# Editing a minibinder against a GH26 domain-containing protein

The target is a GH26 domain-containing protein, or possibly one domain of it: MPIAAYRKMIDVCRASAPNITVMWSPLGDEGMEEYYPGDDYVDLVGVSVFGLQAWDQAKFGHDRTFDEIFGPRYERAASFGKPVVVAELGYVGKEDYVKMWENSVRQEKAEYPNLVGVSYFNYPEVYPWPEGFGMPDWRVKNQILK

The starting binder has 92 residues: DIITPLKNFKNAYFMRIDFDDVIITFYKSDGGEFIFPDGKNTVILIFPPDIDPEKVKKILKKIKKVFKNFGFFVFDDDEFDEILEELKKAFS

Predicted structure:
């Protein structure tokens, strides 16, 4: 998506509805800075955070925490000087893993002063994770694995 | 409580634009959850609760023109009608 098309779309929308709030949601990966549309075109920065216990164990040798995954994404997102939202949050694993994540994300987090909200992604995964890790079901009713 | 939904957007209308899959969805926020696809090129337009639905409809038509002018896919009539039905549901 070219930045010019993004900017034109925002200009058109604001001409008709000047009171809109614009959230740019680039997932939070490395290199997201290359797609930043400019300060005048971004009111909020959204990022995604997903904890999959099986993936954490296989790739990192331990259960990762919300802060371990979110911290680097937060630093990149906050570098634009805008409020940050976790636009997609999901976590799947055994009961202790899920409870650890739930408890963590409900705490006040002074280390993220730009973080203004978190939204849980209550849907099944829509893209397969690599190496046969499949499509986790992030929905709250299915997130705890036996 | 960080996981609590963004209360400032209660009764706001969300137009989510996914540029990777070229999907547009609408919903009215009750102060609850955002619903997102997971593309790198997603933007969410948040309209105030008192926005005129006819303005949102005009904005949609203008967005279609912007996409066409930049050489992206153009919504076919069936896809555009589906988006308009989501708009009607959000404002009902």
């Amino acid at each position: 998506m070219p930045i010019a098309a993004y900017r034109k779309m925002i200009d058109v929308c604001r001409a008709s509805a000047p009171n809109i709030t614009v959230m740019w949601s680039p997932l939070g990966d490395e290199g997201m800075e290359e797609y930043y549309p400019g300060d005048d075109y971004v009111d909020l920065v959204g990022v995604s955070v997903f904890g999959l216990q099986a993936w954490d164990q296989a790739k990192f040798g331990h259960d990762r925490t919300f802060d371990e995954i979110f911290g680097p994404r937060y630093e990149r997102a906050a570098s634009f000087g805008k409020p940050v939202v976790v636009a997609e949050l999901g976590y799947v694993g055994k009961e202790d893993y899920v409870k650890m994540w739930e408890n963590s994300v409900r705490q006040e987090k002074a280390e993220y002063p730009n973080l203004v909200g978190v939204s849980y992604f209550n849907y099944p995964e829509v893209y397969p994770w690599p190496e046969g890790f499949g499509m986790p079901d992030w929905r709250v009713k299915n997130q705890i694995l036996k | 409580d960080i996981i609590t939904p963004l209360k400032n957007f209660k009764n706001a209308y969300f137009m989510r634009i996914d540029f990777d899959d070229v999907i547009i969805t609408f919903y009215k926020s009750d102060g609850g959850e955002f619903i997102f696809p997971d593309g790198k090129n997603t933007v969410i337009l948040i309209f105030p609760p008192d926005i005129d639905p006819e303005k949102v409809k005009k904005i949609l038509k203008k967005i279609k023109k912007v996409f066409k002018n930049f050489g992206f896919f153009v919504f076919d009539d069936d896809e555009f009608d589906e988006i308009l039905e989501e708009l009607k549901k959000a404002f009902s």

The site includes the target's N-terminal helix (A5, M9, C13), its T21–M23 strand, and a patch around V85, E88 and the V116–V126 loop. The binder pairs its third strand with that target strand, lays its helix against the target helix and reaches the patch with loops.

All structures and binding changes here come from computer predictions, not measurements. Each candidate is compared with the parent sequence, meaning the best design so far.

## D38L+G39S

Swap in D38L+G39S and the binder is predicted to end up much stronger. Binder loop residue D38 sits near target E125, a like charge. Leucine removes that charge, keeps the backbone hydrogen bond to target E88 and also rests against that residue. S39 only grazes the target, as glycine did, while binder P37 gains contact with target F121. Less repulsion and better packing are plausible causes, though neither edit is tested alone. Both carry forward.

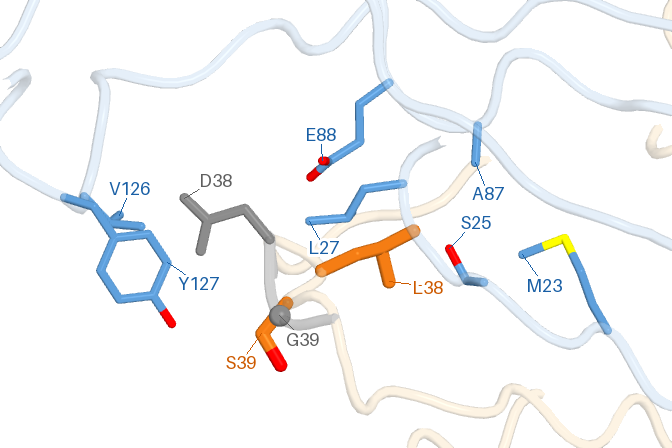
D38L+G39S near target L27, E88 and Y127, with old side chains gray, new ones orange and target residues blue. Dashes in these pictures mark polar contacts in a single prediction; the text counts only contacts that most of the models share.

## F19Y+F67L+F70L

When introduced into this binder, F19Y+F67L+F70L sharply impairs predicted binding. Binder Y19 hydrogen-bonds to the backbone of target Y6 and trades target M1 for A5. On the binder helix, L67 still meets target M9, but L70 keeps only A5 of the target's A4, A5 and K8. That reduced coverage may contribute, and the edits are dropped.

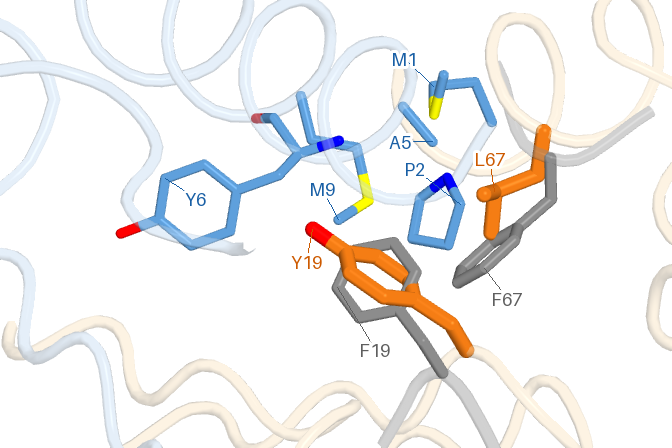
F19Y and F67L beside target M1, A5, Y6 and M9.

## I46H+F70M

The modelled complex with the I46H+F70M variant holds far less tightly than the parent sequence's. Binder I46 normally pairs with target T21, and F70 covers the start of the target helix. The variant cannot be placed reliably, so no new contacts explain the loss.

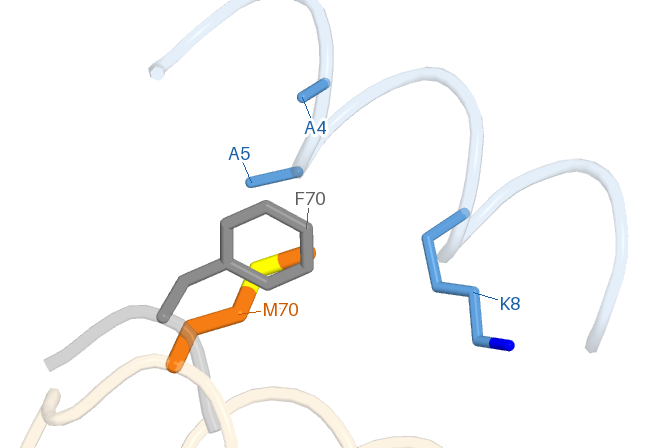
F70M with target A4, A5 and K8.

## T4N+I35F

T4N+I35F probably impairs binding, according to the prediction. Binder position 4 only skims target V118 either way. Binder I35 sits against target Y123, which phenylalanine hardly reaches, and neighbouring F34 loses target M23. The ring may fit this loop poorly, although T4N could share the blame.

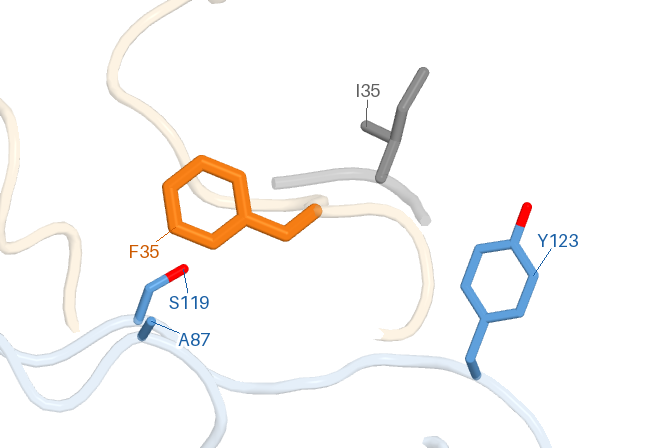
I35F near target A87, S119 and Y123.

## P5N+I46K+P48L

The P5N+I46K+P48L variant's predicted affinity sinks far below that of the parent sequence. Beforehand, binder P5 contacts target G117, I46 lies on target T21 and P48 brushes target N19. The new arrangement is too uncertain to read, but a charge on the pairing strand is one possible problem.

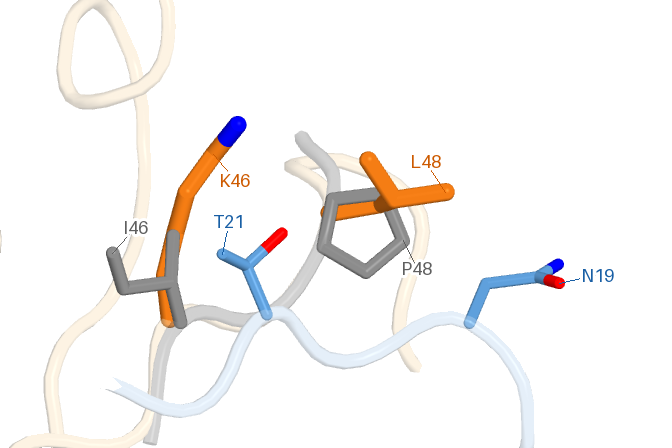
I46K and P48L with target N19 and T21.

## I2M+I17M+P48F

Make the I2M+I17M+P48F edits and the expected result is a much weaker binder. They replace the binder's branched side chains against target V105, K109 and V118 (I2) and target M9 (I17), plus the proline just past the pairing strand. With no trustworthy model of the complex, the cause stays open.

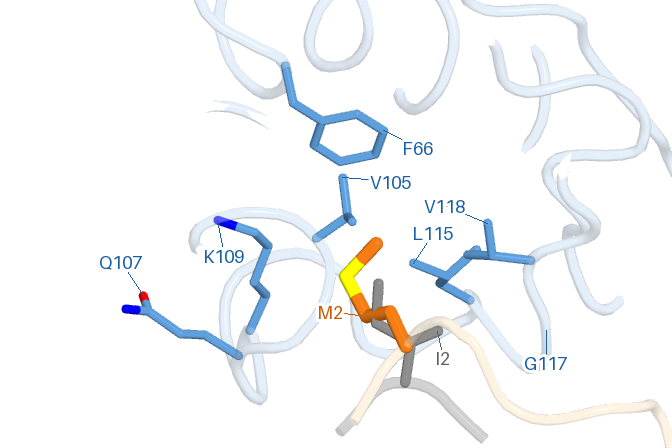
I2M among target V105, K109, L115 and V118.

## P5N+I59V+V74G

Introduced together, P5N+I59V+V74G improves predicted binding. Binder N5 only grazes target V116–V118, where proline rested on G117. V59, in the binder helix, keeps target C13 but gives up S16, and position 74 has no lasting contact before or after.

Those local contacts don't explain the gain. Elsewhere, binder F19 picks up target P2 and A5, and L45 picks up target I20, so the binder may settle better as a whole. All three edits join the parent sequence.

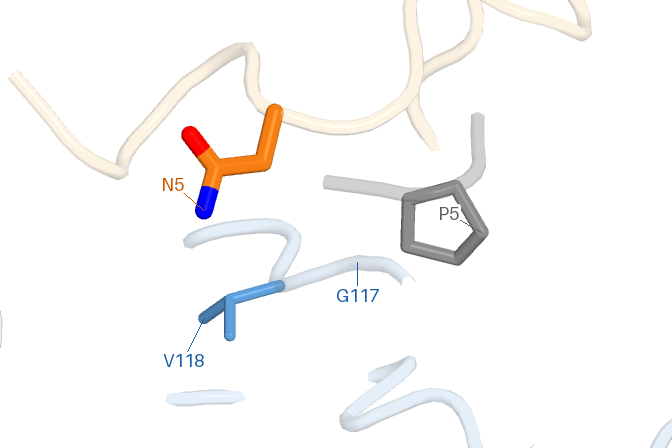
P5N near target G117 and V118, with the old binder overlaid on the new pose.

## P37K+K40E

The P37K+K40E complex is computed to be far less tight than the parent sequence's. Binder K37 reaches more of the target than proline and forms a salt bridge with target E125. However, E40 brings a negative charge near target D29, and binder N41 loses its hydrogen bond to target M1. Repulsion, or losing proline's stiffness in this loop, may outweigh the bridge.

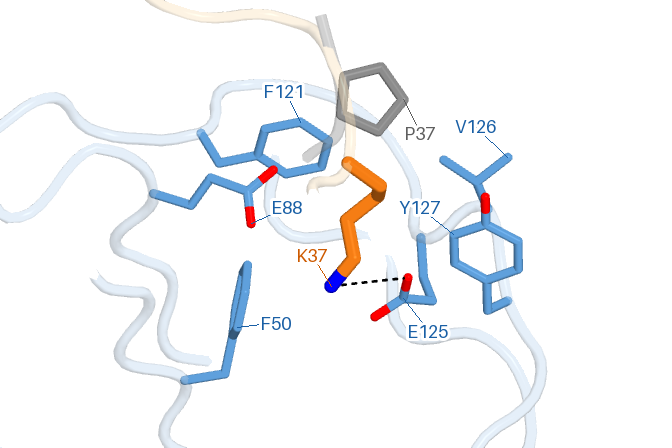
P37K among target F50, F121, E125 and Y127.

## F36P+P37K+K40E

F36P+P37K+K40E is predicted to impair binding. Binder position 36 stays at the fringe of target E88 and F121, K37 again bridges to target E125, and F34 loses its backbone hydrogen bond to target S119. The setback is smaller with F36P included, perhaps because binder E40 now meets target L27 without crowding D29.

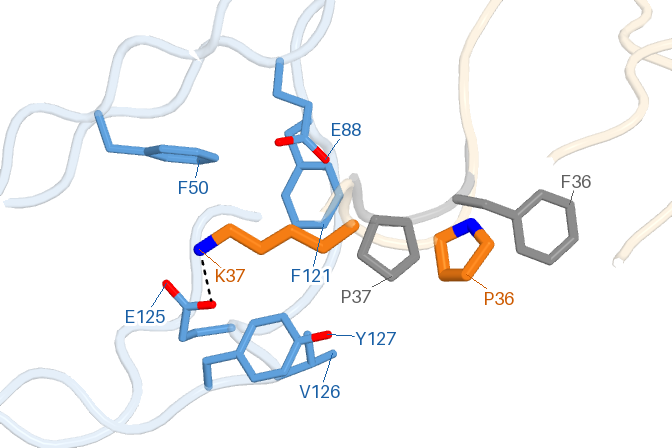
F36P and P37K near target E88, F121 and E125.

## P37L+V59L+I63L

Computed affinity for P37L+V59L+I63L falls far below that of the parent sequence. Binder L37 retains target F121 and V126, and both helix leucines add target V12. Yet binder F34 loses target M23 and V85. The reshaped side chains may gain local contact at the expense of the overall fit.

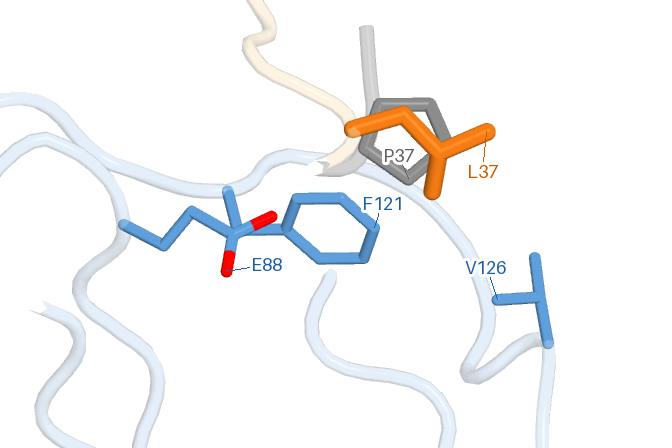
P37L beside target E88, F121 and V126.

## N41Q+F70L+F72N

Swap in N41Q+F70L+F72N and the model gives a much weaker binder. Binder Q41 preserves the hydrogen bond to the backbone of target M1. L70 again lets go of target A4 and K8, while N72 loses the ring's hold on target P2 and A5. This end of the target helix seems to favor broad aromatic cover.

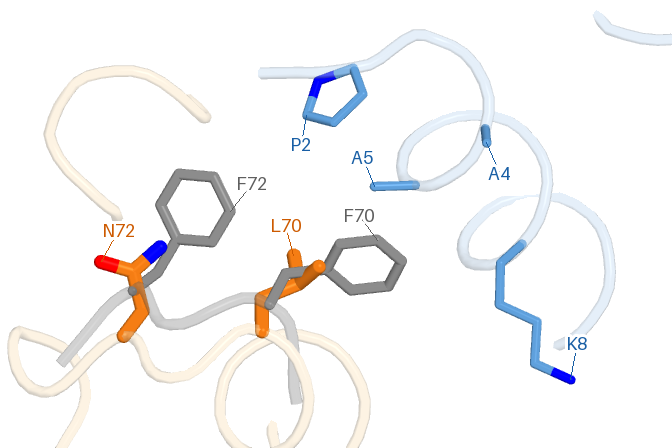
F70L and F72N with target P2, A4, A5 and K8.

## N5M+I51K

In this binder, N5M+I51K greatly impairs modelled binding. Binder M5 settles against target V116, while K51 loses isoleucine's faint contact with target A17. These modest changes hardly explain the drop. Losses elsewhere may matter more: binder F19, F34 and N41 part from target P2, V85 and M1, respectively.

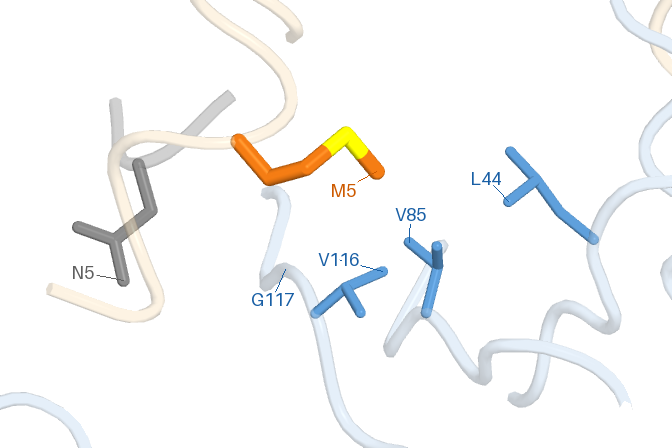
N5M near target V85, V116 and G117, with the old binder overlaid on the new pose.

## I2Y+L6V+I46A

The I2Y+L6V+I46A variant is expected to bind less tightly than the parent sequence. Binder Y2 leaves target V105 and V118 for E102, R106 and V140, and hydrogen-bonds to target Y91. The shorter V6 loses target V118, and A46 keeps its backbone bond to target T21 but no longer nestles against it. The new bonds apparently cannot repay the lost nonpolar contact.

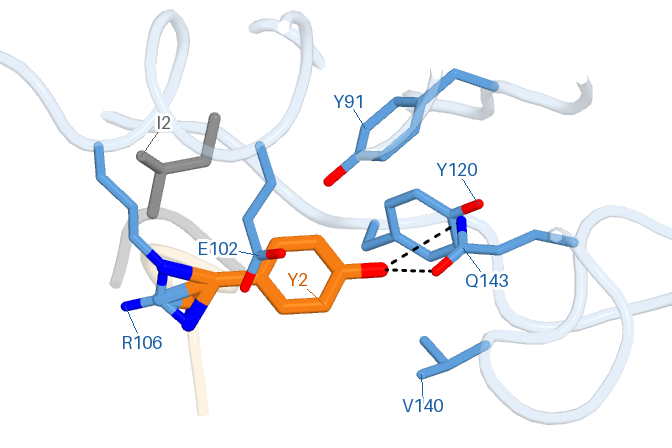
I2Y among target Y91, E102, R106 and V140, with the old binder overlaid on the new pose.

## I44V+L45V

I44V+L45V probably makes no real difference to predicted binding. Binder V44 keeps both backbone pairing and side contact with target M23, while V45 holds target C13 and I20 but loses V22. Valine suits strands, which may explain the tolerance. The parent sequence stays unchanged.

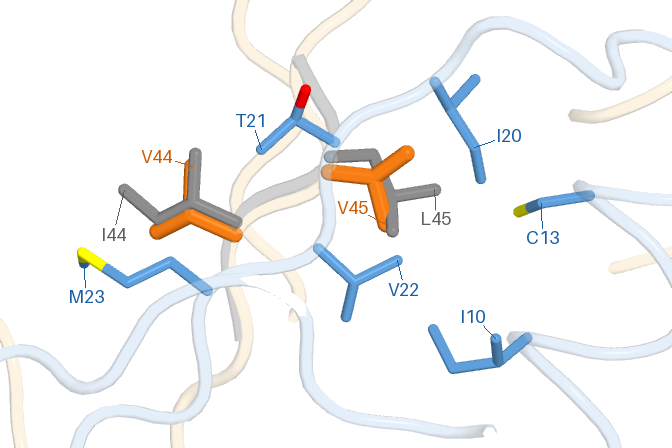
I44V+L45V against target C13, I20, V22 and M23.

## L38D+S39G+V59I

The L38D+S39G+V59I variant's modelled affinity drops far below that of the parent sequence. All three edits restore starting residues. Binder I59 regains target S16 and G39 remains peripheral, but D38 leans on target Y127, giving up leucine's contacts with target S25 and E88. This supports the inference that the 38–39 loop matters.

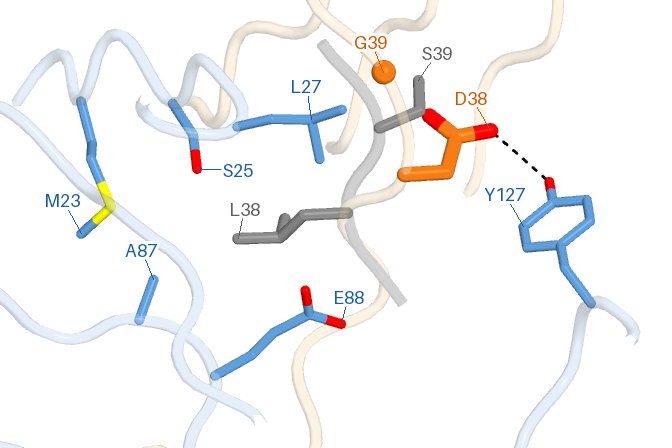
L38D and S39G near target S25, E88 and Y127.

## F9S+F70R

Put in F9S+F70R and the binder is predicted to be far weaker. Binder S9 loses phenylalanine's contact with target L44. R70 retains only target A5, and its positive charge may be unwelcome near target K8. Either lost ring could be responsible, and neither edit is kept.

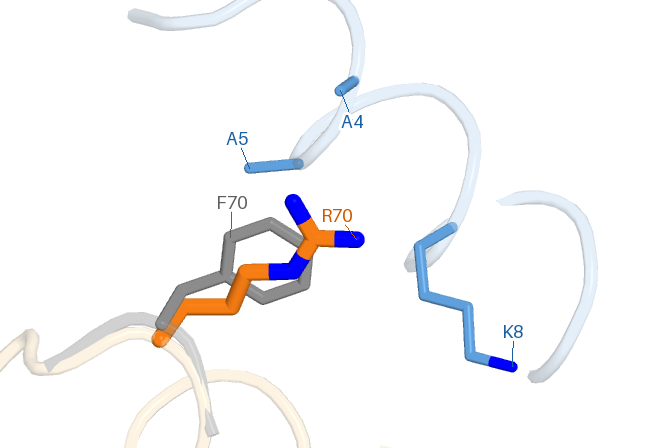
F70R beside target A4, A5 and K8.

## What this target wants from a binder

The best design carries P5N+D38L+G39S+I59V+V74G and is predicted to bind far better than the start: DIITNLKNFKNAYFMRIDFDDVIITFYKSDGGEFIFPLSKNTVILIFPPDIDPEKVKKVLKKIKKVFKNFGFFGFDDDEFDEILEELKKAFS

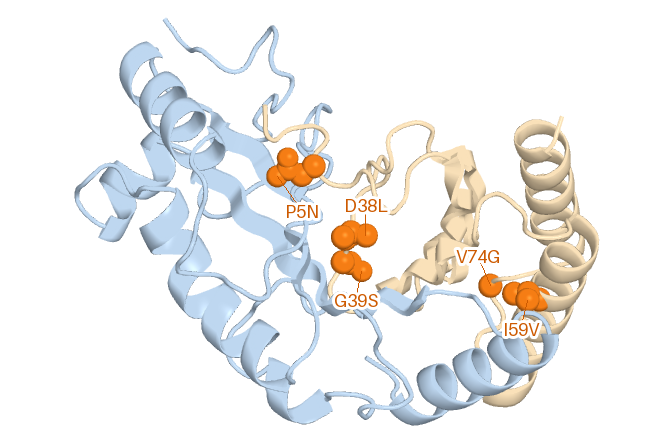
The final complex, with the target pale blue, the binder pale orange and side chains that differ from the start as orange spheres.

The predictions favor a largely nonpolar surface around a paired strand. Binder positions 44–46 run along target T21–M23. Valine is tolerated at 44 and 45, whereas every candidate replacing I46 fares worse. Binder F19, F70 and F72 spread aromatic rings over the target's N-terminus, with aliphatic V59 and I63 against target C13.

At the other patch, the models favor hydrophobic binder residues at I2, L6, F9, F34 and I35, proline at 37, and uncharged L38 against target E88, accompanied by S39. They disfavor acids near target E125 or D29, losing the ring at binder position 70, and adding a salt bridge or hydrogen bond at the cost of existing packing. Because the edits come in groups, these single-position preferences remain inferences.